The target is CB1 cannabinoid receptor-interacting protein 1 from Psoroptidia.

Target sequence: MSEIGNPCYEMASKTYFACIEINRMKKDGTTIDENAPKICFKRDGQRFDEEFTLKLPVETNYEFLIQIRPPMPVRSVTIRMIDGDETGVKIVDQSSSEDGAMYSFQWDTNNCIPDKKRKRSKLQINILFQDNMKLEIPLQIKFYKADDHNHLQWGQPLKHINFECEQKSGMNCSTIIKKCYL

Starting minibinder sequence: MSRAERDRYEPHFGAVRVRDGGEERRFWVPFRVPRDEPLSRELRREILRAAAREIARTLRAQR

A model of the two together, with the target as the first chain:
Amino acid sequence: MSEIGNPCYEMASKTYFACIEINRMKKDGTTIDENAPKICFKRDGQRFDEEFTLKLPVETNYEFLIQIRPPMPVRSVTIRMIDGDETGVKIVDQSSSEDGAMYSFQWDTNNCIPDKKRKRSKLQINILFQDNMKLEIPLQIKFYKADDHNHLQWGQPLKHINFECEQKSGMNCSTIIKKCYL
Amino acid sequence: MSRAERDRYEPHFGAVRVRDGGEERRFWVPFRVPRDEPLSRELRREILRAAAREIARTLRAQR
């Protein structure tokens, strides 16, 4: 590729975008619950590892929808709670265009317990692309009882979480250089 | 929506510019359209304008 001694590293750095949408599913696990309250998030500042925290109920089914620009084929997705084992998830839908690719998978909070005061849980989504590049997406979460509507509905309603990602030449793991909760 | 219906959609991204505290920020906004419906310039513009307004509102709420 490059000549010996040629500093081609700058030409190999690539920026791409990932956008995550999280949708509550009905209990039958096959359809989106369009009447469900939106997931809310809040700013925790620098008290925890992440600036923002998602507020999620336990005992709930979700669809994650990940859109990636430019389109990049995904081989697999795994999910891990920080103190838990890594679990593969099945990509259930995918589509693409010249603009980007879209992948969806399901996840549930049945094995989660409500977090204690001043505690946050962490979820890591790991995306392995067909070219063996990896993207590790951390999500900071506060879990509440499913009927704790006062806490769950307090905060800003979430539409997307946008990630600007960078892969430098010779590295198989991307870094997230910007994130925005919208 | 069922999984089969989801396969009938195309993912798209559009760039928007939003003012945030005197600074102009650029966002790539994801959206989806049915595969069998043409994405006109007018529809694309309408989607992105709405997204820009939502982003601006969200950023102000976070200040």

All structures and binding effects described here are computed predictions rather than experimental measurements.

Binder F13, in the first strand, rests against target Q67, I68 and R69. Is F13->E a gain or a loss for binding? Seemingly a large predicted loss against the starting design, which serves as the reference until a variant improves on it. No reliable bound arrangement emerges. Glutamate might look like a partner for target R69, but the site probably needs the broad surface of a ring.

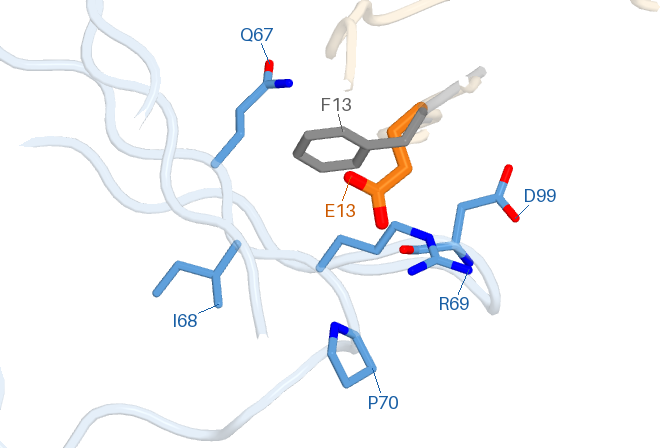
F13->E overlaid on the reference pose near target Q67, I68 and R69, with the old side chain gray, the new one orange and target residues blue. These views use one predicted model apiece and draw its polar contacts as dashes; the text counts only contacts that most of the models share.

Binder F31 only grazes target Q67, and binder E54 only grazes target K159. Would F31->Y/E54->Q make binding worse or better? Far worse, by prediction, and the binder cannot be placed with confidence. One mutation adds a hydroxyl and the other removes a negative charge, but this trial cannot separate their effects.

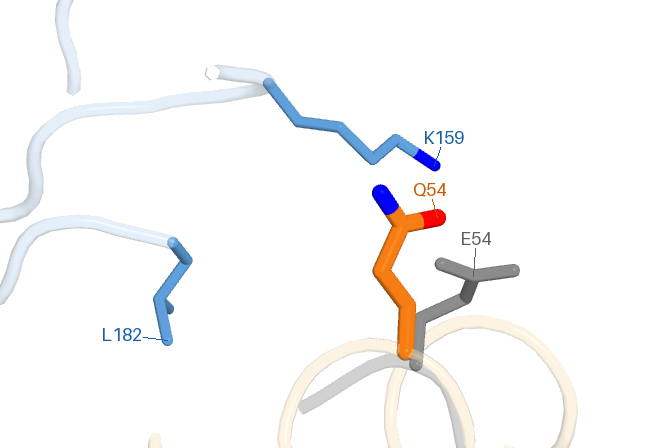
E54->Q overlaid on the reference pose beside target K159 and L182.

Good or bad for binding: E54->A alone, trimming the second-helix glutamate that brushes target K159? Very bad in the model, which finds no convincing complex. So light a contact hardly explains so large a loss, though attraction between the acid and the lysine may matter more than their slight touch suggests.

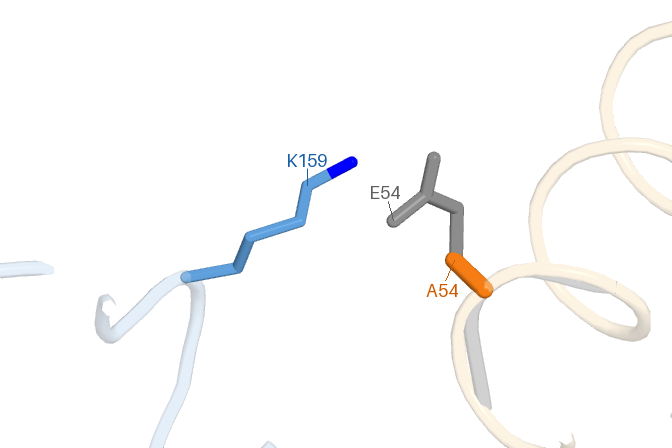
E54->A overlaid on the reference pose beside target K159.

Binder F27 lies against target C180 and L182, while binder Q62 touches target F52 and Q156, has a backbone hydrogen bond with R43 and bonds to the backbone of Y181. Is F27->W/Q62->L a gain or a loss? A predicted loss. W27 keeps the same partners, and L62 adds target F41 but gives up the Y181 bond. Elsewhere, binder F13 reaches target C19 and binder W28 gains a backbone bond with target N162, but binder T58 loses its bond with target Q156, and binder R25 nears the like-charged target K178. The polar penalties may outweigh the extra packing, though neither mutation can be blamed alone.

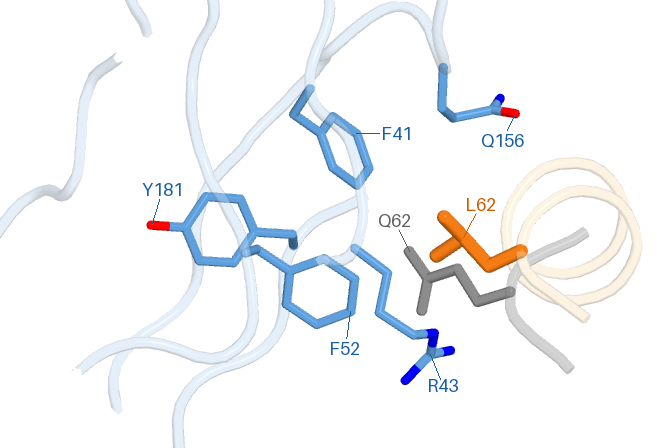
Q62->L among target F41, R43, F52, Q156 and Y181.

Binder T58, in the second helix, leans on target L182 and has a backbone hydrogen bond with target Q156. Hypothetically, would T58->S make binding worse or better? Better, as predicted, and this variant becomes the reference. Serine keeps both contacts and adds a hydrogen bond to Q156. Binder W28 also gains a backbone bond with target N162, and binder Q62 meets target F41. Without threonine's methyl group, the hydroxyl is probably freer to turn toward its partner.

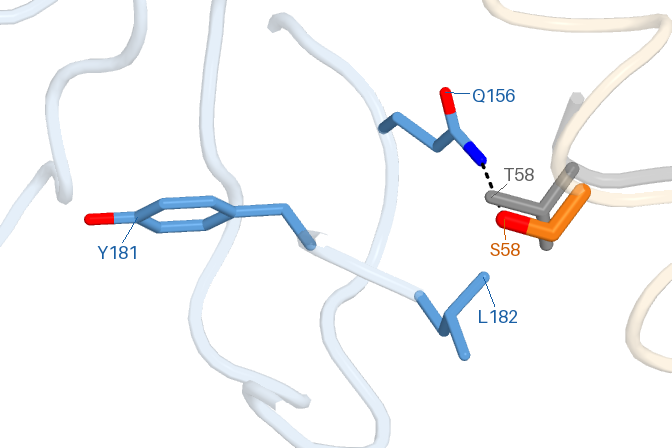
T58->S with target Q156, Y181 and L182.

Good or bad for binding: F27->K, replacing the second-strand ring that covers target C180 and L182? Predicted to be very bad, with no dependable placement of the binder. Those target side chains form a nonpolar patch, which likely makes a poor home for a charged amine.

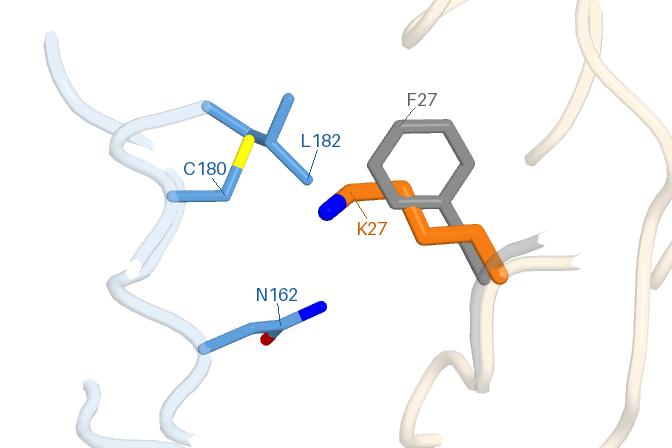
F27->K overlaid on the reference pose near target N162, C180 and L182.

In the binder's first strand, E10 touches target S97, while P11 has a backbone hydrogen bond with S97 and lies along target S95, S96, G100, A101 and M102. Is E10->I/P11->L a gain or a loss? A computed gain, so both mutations join S58 in the reference. I10 hardly reaches S97, and L11 keeps the backbone bond and the contact with G100 and A101. Binder F13 now meets target D99 and forms a backbone bond with it, while binder H12 loses its hold on D99 and binder W28 its bond with target N162. Removing proline's constraint may let the strand settle differently, but removing the glutamate could also contribute.

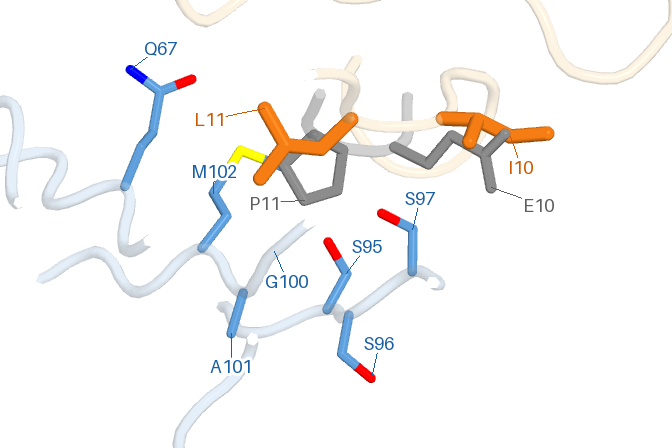
E10->I/P11->L beside target S95, S96, S97, G100, A101 and M102.

Binder F13 now sits among target Q67, I68, R69, D99 and G100, and binder L59 touches target L182. Would F13->Y/L59->S make binding worse or better? Much worse in the prediction, which leaves the bound position uncertain. The added hydroxyl may fit poorly at position 13, or serine may be too small and polar to replace leucine; the trial does not say which.

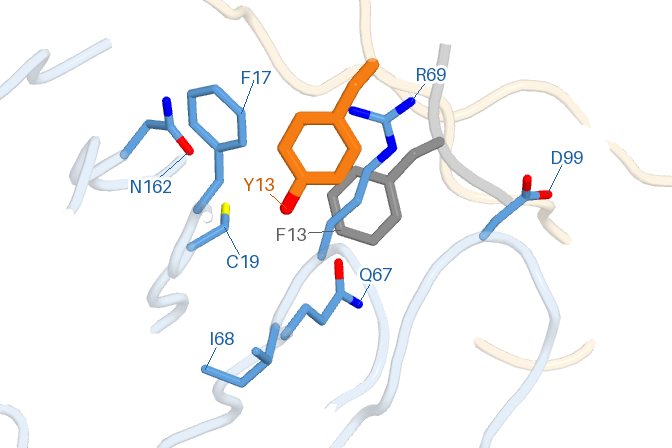
F13->Y among target F17, Q67, I68, R69 and D99.

Binder R3 hydrogen-bonds to the backbone of target T30, and binder W28 presses against target F17 and R69. Good or bad for binding: R3->H/W28->R? Very bad, as modelled, and no trustworthy complex results. Trading an aromatic ring for a positive charge beside target R69 is a plausible cause, although shortening binder residue 3 may also cost something.

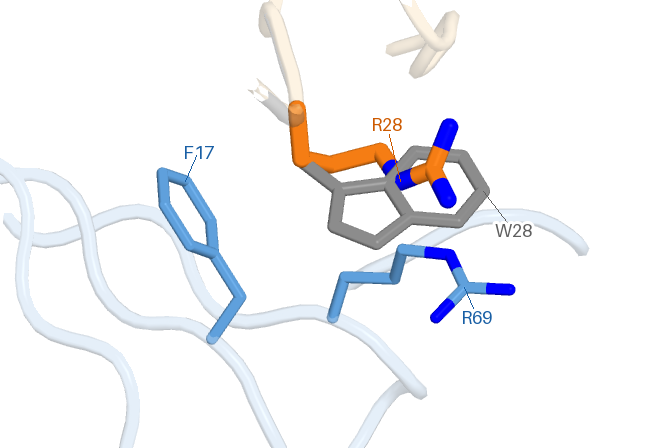
W28->R overlaid on the reference pose beside target F17 and R69.

Binder P30, in the second strand, nestles against target C19 and Q67. Is P30->L a gain or a loss? Seemingly a heavy predicted loss, with no clear binding position. Leucine is also nonpolar, so what matters is probably proline's compact shape or its restraint on the backbone.

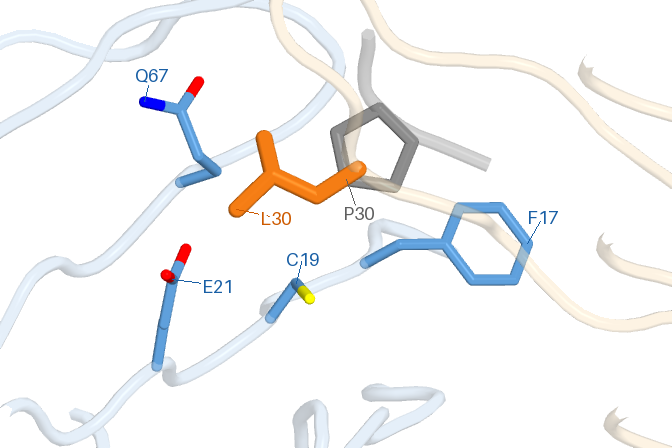
P30->L with target F17, C19, E21 and Q67.

Binder L11 contacts target G100 and A101 and has a backbone bond with S97, while binder S58 bonds to target Q156 and touches L182. Would L11->T/S58->D make binding worse or better? Far worse, by computation. T11 only skims the target, and D58 trades the serine's contacts for a salt bridge with target K159. Binder H12 and R44 gain polar links to target D99, but binder E5 approaches the like-charged target E34, and binder R32 leaves target M102. The new salt bridges apparently cannot replace the lost packing and hydrogen bonds, though the blame cannot be divided between the mutations.

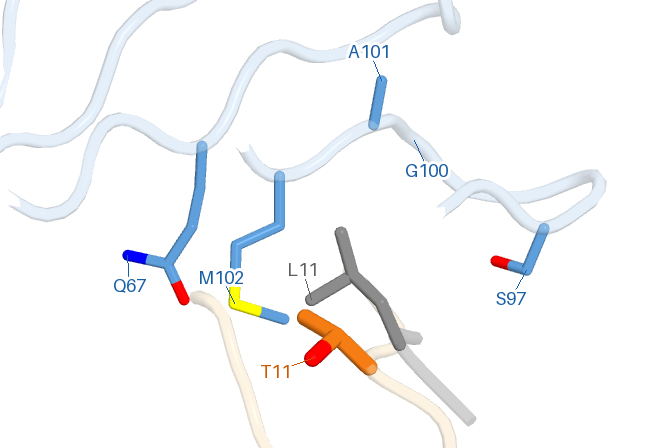
L11->T near target Q67, S97, G100, A101 and M102.

Binder H12 has only a glancing contact with target D99, whereas binder R32 forms a salt bridge with target E21, hydrogen-bonds to Q67 and rests on M102. Good or bad for binding: H12->R/R32->H? Neither, in the prediction, so the reference stands. R12 merely brushes target S97, E98 and D99, and H32 keeps the Q67 and M102 contacts without the salt bridge. That bridge therefore looks dispensable, unless R12 offsets its loss.

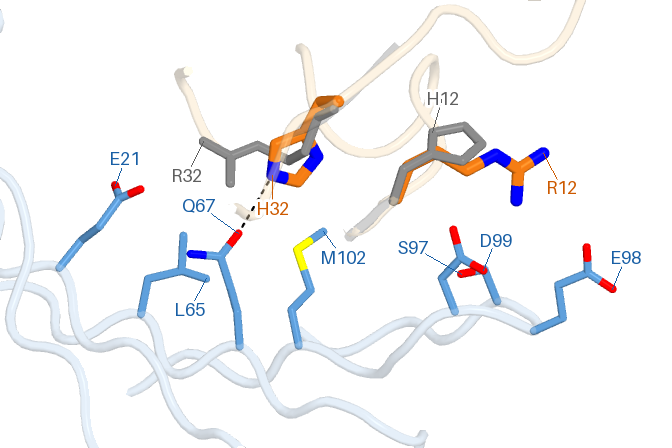
H12->R/R32->H with target E21, Q67, S97, E98, D99 and M102.

With binder H12 at the fringe of target D99 and binder P30 against target C19 and Q67, is H12->K/P30->M a gain or a loss? A large computed loss, and the complex is too uncertain to read. The result echoes P30->L and suggests that a flexible side chain cannot stand in for this proline either, though K12 may share the responsibility.

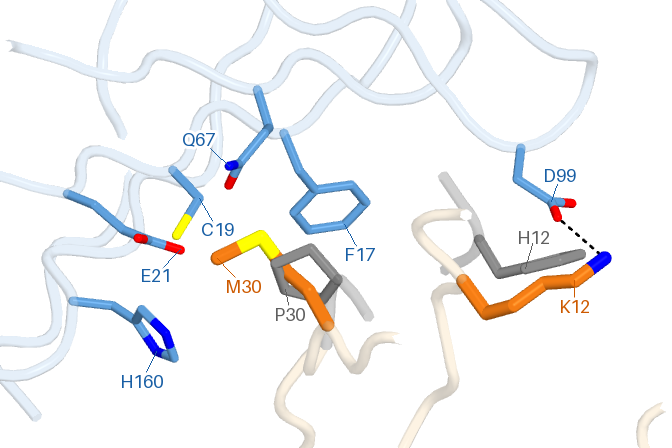
H12->K/P30->M with target F17, C19, Q67, D99 and H160.

Binder L59, in the second helix, lies against target L182. Hypothetically, would L59->D make binding worse or better? Much worse, the model says, offering no credible bound structure. Aspartate probably pays heavily for leaving water to sit beside a leucine. The earlier variant carrying S59 fits the same need for a nonpolar residue.

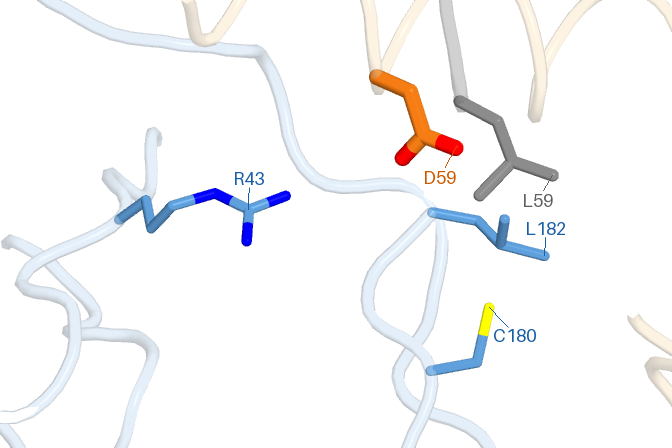
L59->D near target R43, C180 and L182.

Binder R3 bonds to the backbone of target T30, and binder R32 engages target E21, Q67 and M102. Good or bad for binding: R3->A/R32->Y? Bad, as predicted. A3 loses the T30 bond and scarcely reaches target E63 and Q94, while Y32 keeps Q67 and M102 but lacks the salt bridge. Binder L11 gains target M102 and binder D7 escapes the like-charged target D93, without rescuing the design. Since H32 keeps the same contacts as Y32 in a variant that holds level, the lost R3 bond or tyrosine's bulk may be responsible.

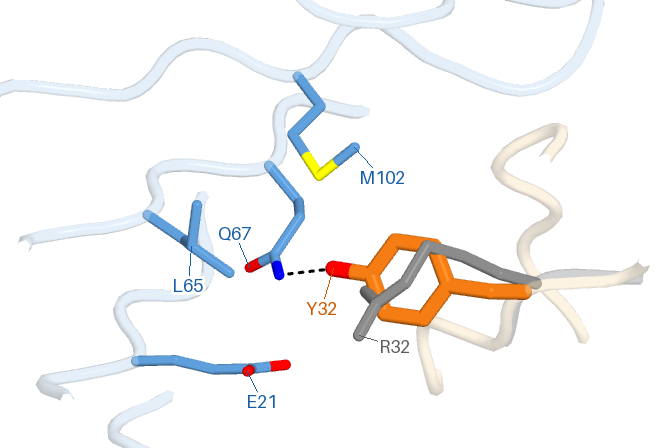
R32->Y with target E21, L65, Q67 and M102.

Binder F13 touches target Q67, I68, R69, D99 and G100 and has a backbone bond with D99. Is F13->W a gain or a loss? Seemingly neither; the prediction is a wash, and F13 stays. Tryptophan keeps most of these contacts, picking up target F17 while letting go of G100. The site appears to accept a larger ring without rewarding it.

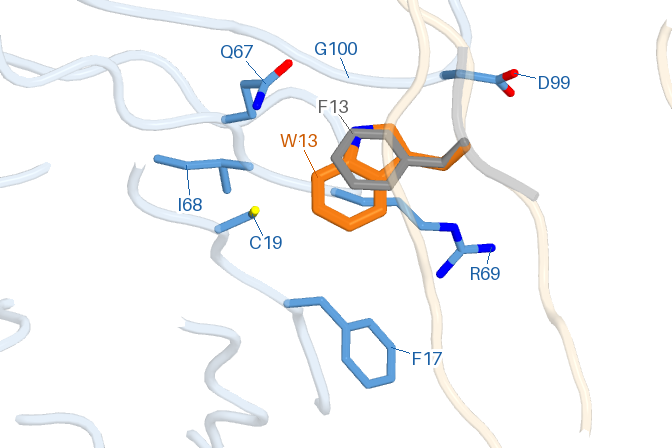
F13->W among target F17, Q67, I68, R69, D99 and G100.

Binder R32 meets target E21, Q67 and M102, and in the current reference binder E54 forms a salt bridge with target K159. Would R32->Q/E54->D make binding worse or better? Neither, as computed, so the reference is kept. D54 preserves its salt bridge, Q32 retains only the M102 contact, and binder L11 also reaches M102. Set beside E54->A, this suggests that negative charge matters more than length at position 54.

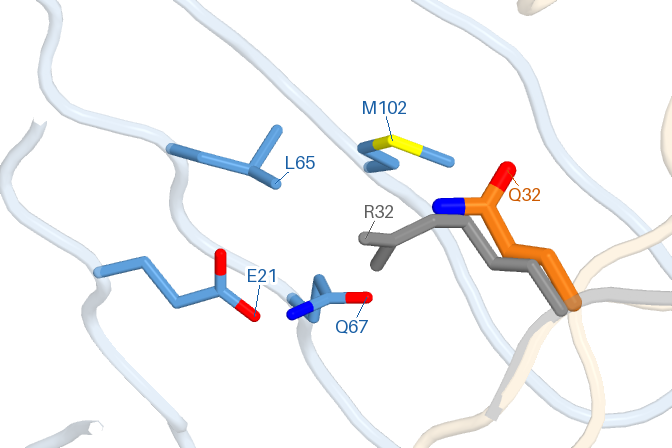
R32->Q with target E21, L65, Q67 and M102.

Which design comes out best overall? The one carrying E10->I/P11->L/T58->S, which is predicted to bind far better than the starting design and has a confidently modelled interface.

Final sequence: MSRAERDRYILHFGAVRVRDGGEERRFWVPFRVPRDEPLSRELRREILRAAAREIARSLRAQR

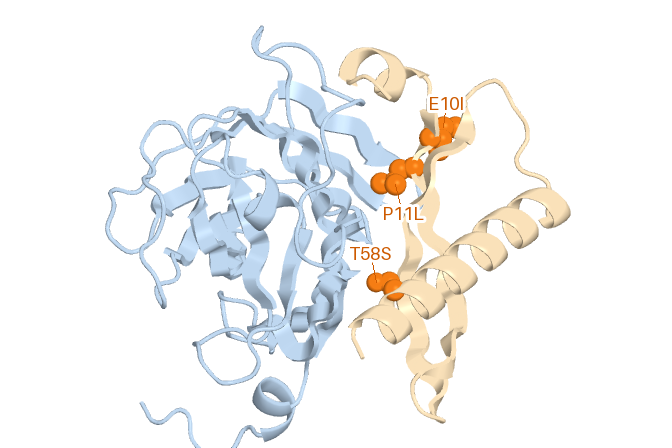
The whole final complex, with the target pale blue, the binder pale orange and the side chains changed by E10->I/P11->L/T58->S as orange spheres.

What does this target want from a binder? Along the binder's strands, the predictions favor phenylalanine or tryptophan at 13 against target Q67, I68 and R69, phenylalanine at 27 over target C180 and L182, and proline at 30 beside target C19. They favor binder I10 and L11 as a pair, and probably binder W28 against target F17 and R69, though none of these is tested alone. On the second helix, they favor an acid at 54 near target K159, serine at 58 bonding to target Q156, and leucine at 59 on target L182. The hydrogen bonds of binder R3 and Q62 may be worth keeping, while positions 12 and 32 appear more tolerant. The predictions argue against putting charges at binder positions 13, 27 and 59, replacing P30 with a longer side chain, neutralizing position 54, or trading close packing and hydrogen bonds for a new salt bridge.